User: The target is a toxin from Eggerthellaceae.

Target sequence: MDRVEVNPRIARRHPEIRADDVLHAWRNAIMLVERSADEAPDSLLVAVGFDSRGRLLEMVAVSTGIDSVHVFHAMTPPSKKTMKEMRWVR

Starting binder: MEELKKLLEELFKEQEKYKDPYDAIQSEKFKKVVRQIKKDFSYLSEAEQTKKLADFLFFAIEYFSSGGKSGEVEEFFNFLKRR

Structure prediction before any mutation:
Amino acid sequence: MDRVEVNPRIARRHPEIRADDVLHAWRNAIMLVERSADEAPDSLLVAVGFDSRGRLLEMVAVSTGIDSVHVFHAMTPPSKKTMKEMRWVR
Amino acid sequence: MEELKKLLEELFKEQEKYKDPYDAIQSEKFKKVVRQIKKDFSYLSEAEQTKKLADFLFFAIEYFSSGGKSGEVEEFFNFLKRR
């Protein structure tokens, strides 16, 4: 991805997660899946990656262009739902 | 890399403690292995280090999910050492 925008709400809700942590984890994601939502026109991108401090982050983004995304959710550790989904993509 | 082998053994001998593999990834022992991998493989590119971390994560998930039946820790350690 050429452009990765990190929503500032992430650090407000999770002060232990900085925008730089999210950028590193996204650019080095070990898994990326597209989650289709019923009745929604947009696809969500769910990624899991290790940040620069070695924490495993779950991140959710929307595509904002061909090579651009807006990451609006991040948490550590990833949810159990996300980790179970990742076993299928491996 | 003898410290990494020791940390892997310490983590995975607790397989009965972590019936849910997702609790194991939150443990301090899991995080110690992640940090040690980054240290021991710091001479590799970020992409190669990420591959080592992914290999470790997926082995750990399968190992704890299977009750230790998915593979042998020493064999994984030897696999991880290969470039």

All structures and changes in binding discussed here are predicted, not measured.

What do the binder substitutions K38S and L57I do together?

Reply: They are computed to be strongly unfavorable, so the parent sequence stays. Binder K38 in helix 3 grazes target D51 and S52, while L57 in helix 4 packs against target F50 and L56. The variant has no reliable pose, and neither substitution can be singled out.

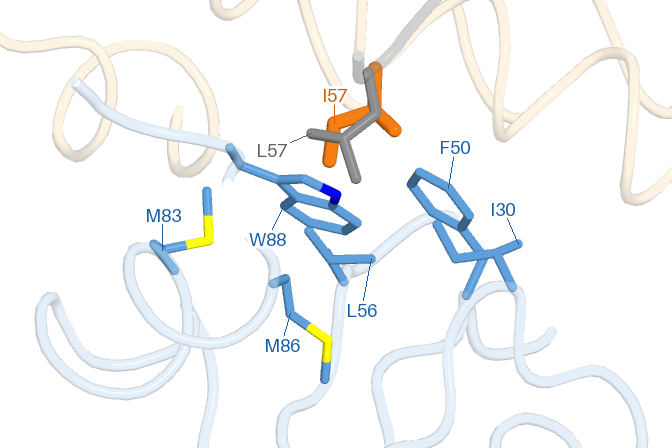
L57I near target I30, F50 and L56, with the old side chain gray, the new one orange and target residues blue. Dashes in these pictures mark polar contacts in a single prediction; the text follows the consensus of the predictions, so the two can differ.

User: What about F59Y, in helix 4?

Reply: The prediction is essentially unchanged, and F59 stays. Neither ring makes lasting contact with the target.

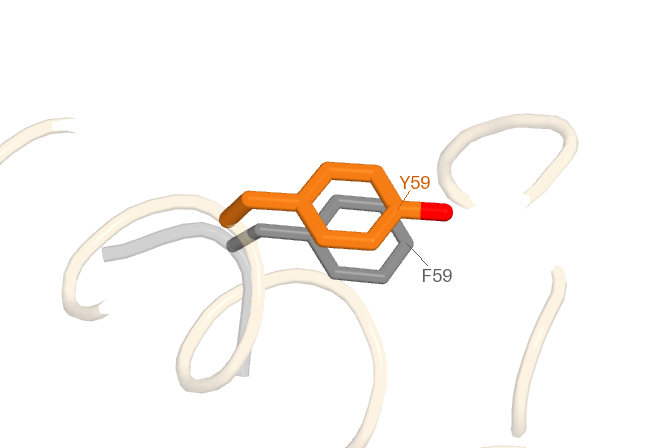
F59Y, with no target residue close enough to draw.

User: And K38M?

Reply: It comes out ahead in the prediction and enters the parent sequence. Methionine packs against target S52, which lysine only brushes, so an uncharged chain may settle better against this loop. Binder E46 also gains a salt bridge with target R27.

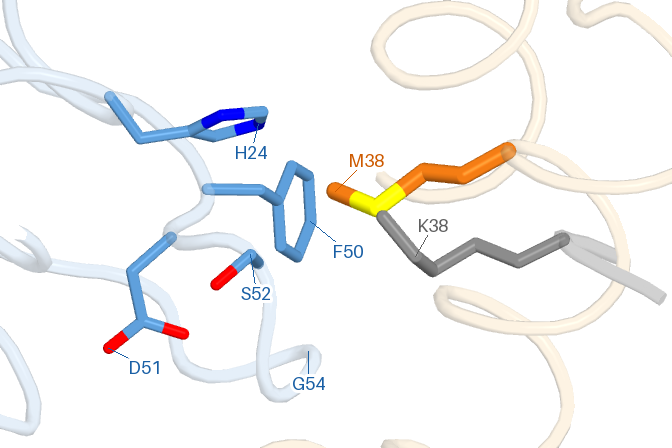
K38M near target D51, S52 and G54.

User: How does a step with A24V and A47D fare?

Reply: The pair is expected to help, and both carry forward. Neither position, in helices 2 and 4 respectively, touches the target steadily before or after, so contacts do not explain the gain.

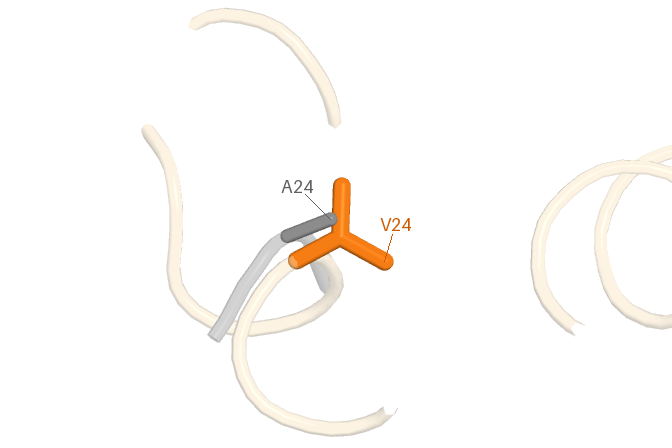
A24V, with no target residue within drawing range.

User: What happens with L57F?

Reply: It is expected to reduce affinity, so leucine stays. The ring keeps target F50 and L56 but trades M86 for I30 and M83. Binder T50 gains a hydrogen bond to target N28, while binder E62 loses its salt bridge with target R87, which may be part of the cost.

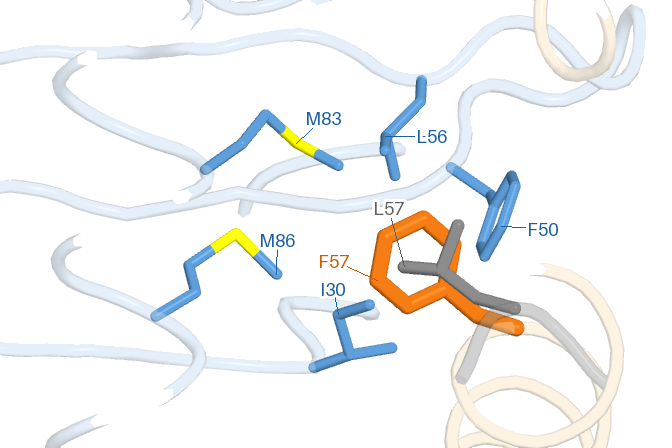
L57F among target I30, F50, L56, M83 and M86.

User: And I25L with E62P?

Reply: This step comes out behind in the prediction and is dropped. In helix 2, I25 packs against target L56 and M83, whereas leucine just skims M83. Proline removes the salt bridge to target R87 and may distort helix 4. The pose shifts, and either substitution could be responsible.

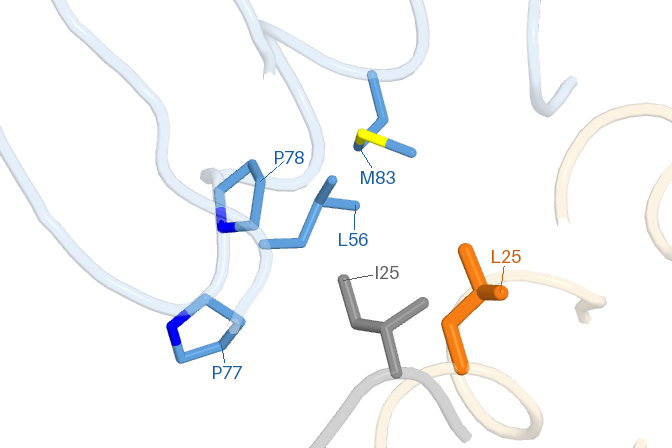
I25L near target L56, P77, P78 and M83.

User: What does L53Y do in helix 4?

Reply: It is expected to hurt, so L53 remains. Both side chains rest against target F50. Tyrosine's bulk or hydroxyl may suit this nonpolar spot poorly, though the contacts show no clear cause.

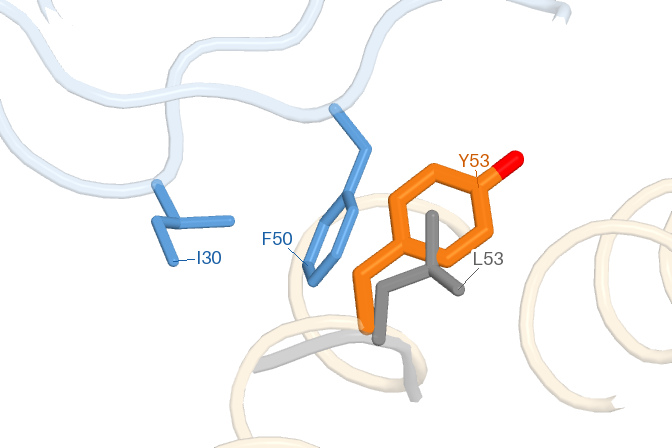
L53Y beside target I30 and F50.

User: How about L57M?

Reply: Methionine is computed to be unfavorable and is not kept. It retains leucine's contacts with target F50, L56 and M86 and adds I30, so touching more of the hydrophobic patch is evidently not enough.

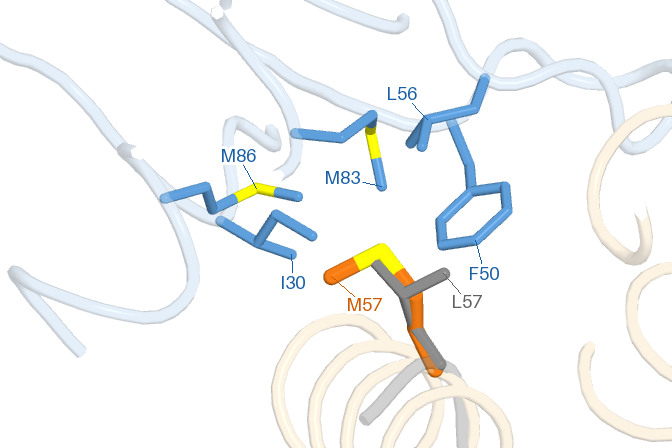
L57M among target I30, F50, L56 and M86.

User: What about K31R, D47S and A54S together?

Reply: They are computed to be about neutral, and the parent sequence stands. Arginine in helix 3 lies against target G54 and R55 as lysine does, S54 keeps alanine's contact with target I30, and position 47 still has no steady partner. Binder Y22 loses its packing against target K80.

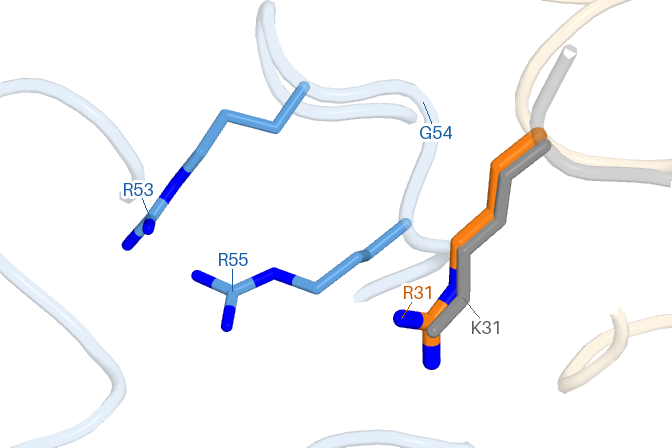
K31R near target R53, G54 and R55.

User: And Q36E, L57F and S65L?

Reply: This combination is expected to enhance affinity and becomes the parent sequence. Binder L65 packs against target V89 and R90, where serine only grazes R87. F57 keeps target F50 and L56, trading M86 for I30 and W88, while position 36 in helix 3 stays out of contact.

The pose shifts: binder P21 meets target W88, and binder F30 and K31 lose their contacts. Since L57F alone is predicted to hurt, its value may depend on this arrangement, but no single substitution can take the credit.

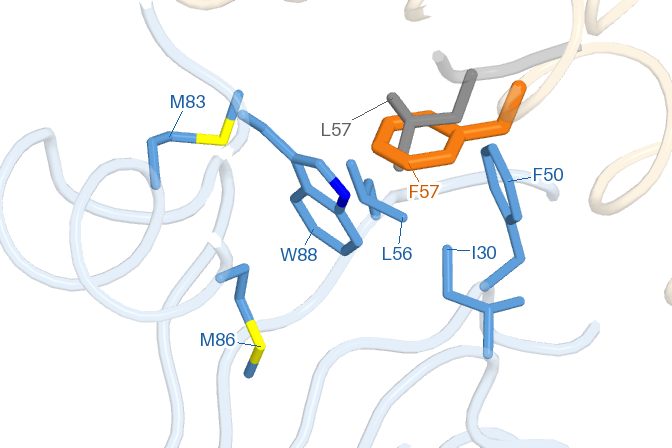
L57F among target I30, F50, L56 and W88.

User: What does Q26R do in helix 2?

Reply: It falls far behind in the prediction, so Q26 stays. Both residues pack against target P77, but the hydrogen bonds that the parent sequence now makes, from binder D47 to target N28 and binder T50 to target H24, disappear. Binder F30 and V34 gain contact with target F50, apparently without compensating.

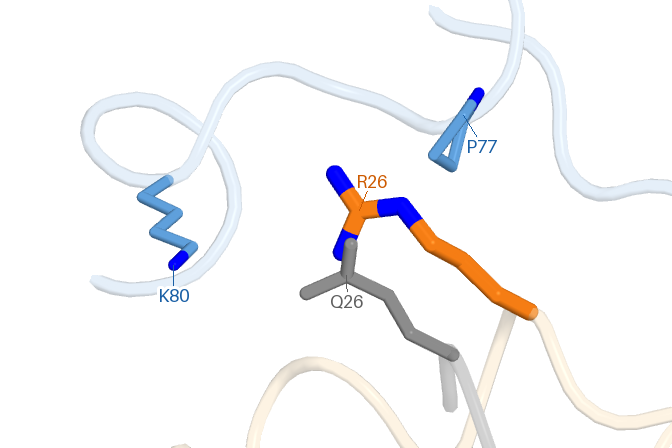
Q26R near target P77 and K80.

User: And T50Y, in helix 4?

Reply: It is expected to reduce affinity sharply and is discarded. Threonine hydrogen-bonds to target H24 and packs against N28. Tyrosine still touches N28 and reaches target F50, D51 and the S52 backbone, but the H24 bond goes, as does binder D47's bond to N28. The ring may be too large to preserve this polar pairing.

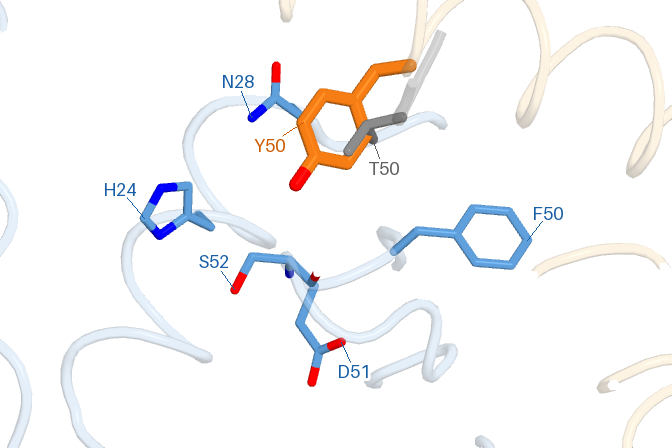
T50Y near target H24, N28, F50, D51 and S52.

User: How do K31R and K81S fare?

Reply: The pair is computed to be highly unfavorable, and neither is kept. Binder K31 now has no steady contact, whereas arginine reaches target G54 and R55, bringing like charges close. The hydrogen bonds to target H24 and N28 also vanish. Position 81 in helix 5 has no lasting contact either way. K31R appears in an earlier neutral step, so any repulsion probably depends on context, and K81S may contribute.

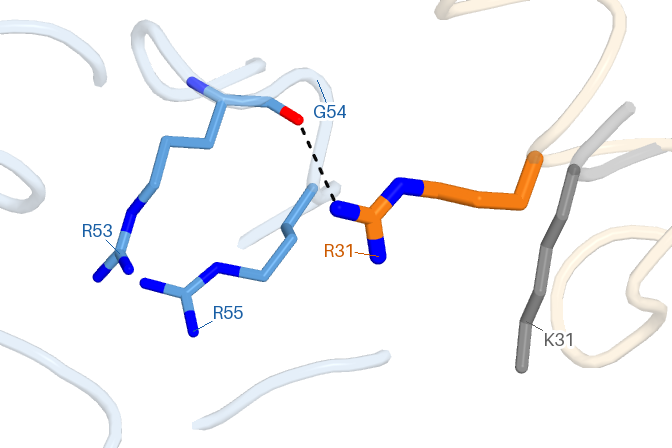
K31R beside target R53, G54 and R55.

User: What about P21L with D47Q?

Reply: Together they come out ahead in the prediction, and both join the parent sequence. In helix 2, leucine packs against target M83, a plausible hydrophobic match, in place of proline's contact with W88. Glutamine keeps the hydrogen bond to target N28 without a charge. Binder D20 gains contact with target V89 as binder L65 loses it. The separate contributions are unknown.

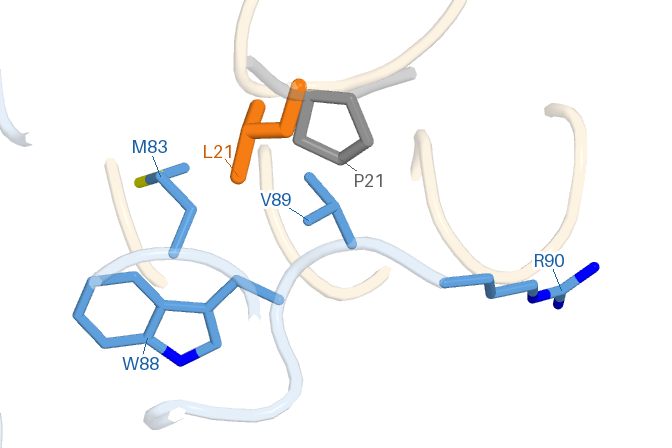
P21L near target M83, W88, V89 and R90.

User: And I25S, T50A and N78A?

Reply: They are expected to hurt, so the parent sequence holds. Binder I25 fits against target L56, P77, P78 and M83, while serine scarcely reaches M83. Alanine at 50 cannot hydrogen-bond to target H24, and binder Q47 loses its bond to target N28. Binder position 78 in helix 5 makes no steady contact. Lost packing and lost hydrogen bonds could both matter.

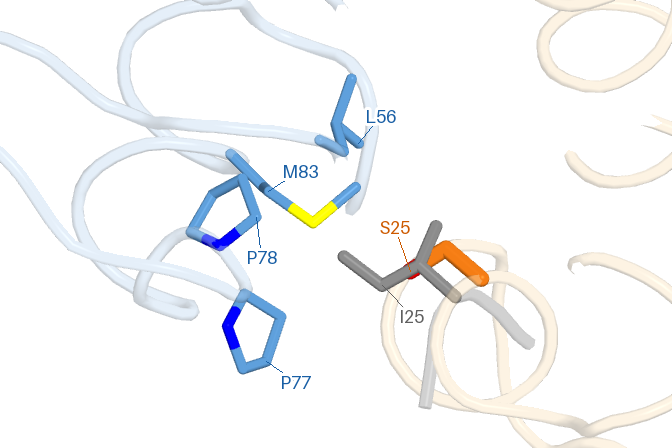
I25S near target L56, P77, P78 and M83.

User: What does Q47K do?

Reply: It makes little difference to the prediction, and Q47 stays. Lysine gives up the hydrogen bond to target N28 and only brushes H24 and N28, suggesting that this bond alone is dispensable.

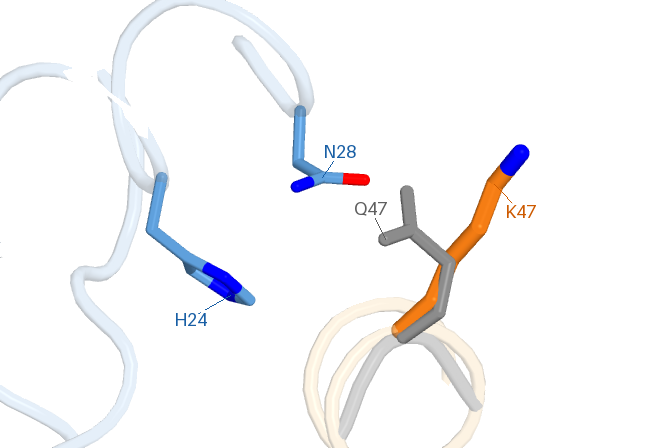
Q47K near target H24 and N28.

User: Which design is best overall, and what does this target want?

Reply: The best design carries P21L, A24V, Q36E, K38M, A47Q, L57F and S65L. It comes out far ahead of the start in the prediction, with a confidently modelled interface.

Final binder: MEELKKLLEELFKEQEKYKDLYDVIQSEKFKKVVREIMKDFSYLSEQEQTKKLADFFFFAIEYFLSGGKSGEVEEFFNFLKRR

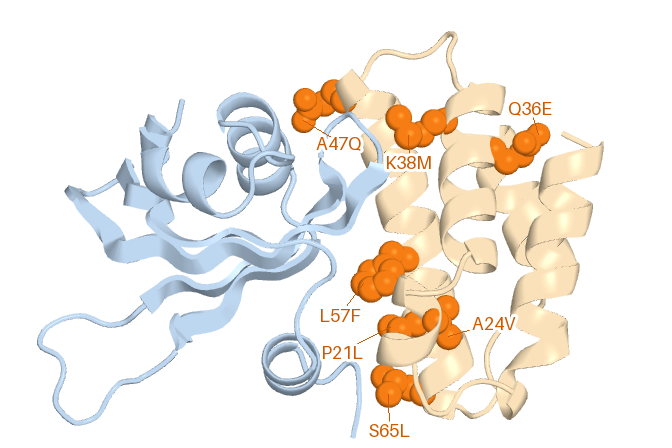
The final complex, target pale blue and binder pale orange, with side chains that differ from the start as orange spheres.

The predictions favor a hydrophobic center. Binder L53, F57, F58 and I61 cover target I30, F50, L56 and W88, although phenylalanine at 57 comes out ahead only alongside Q36E and S65L. Binder L21 and I25 supply aliphatic packing around target M83, and uncharged M38 lies against target R53 and G54.

At the edges, they favor a small hydrogen-bonding residue, binder T50, facing target H24, with more freedom at binder position 47. The model also retains a salt bridge from binder D20 to target K80 and a backbone hydrogen bond from binder L65 to target R90.

They disfavor tyrosine at binder positions 50 and 53, methionine at 57 and arginine at 26. With less certainty, since these come in combinations, they also argue against replacing I25, placing proline at 62 or using arginine at 31 in the final pose.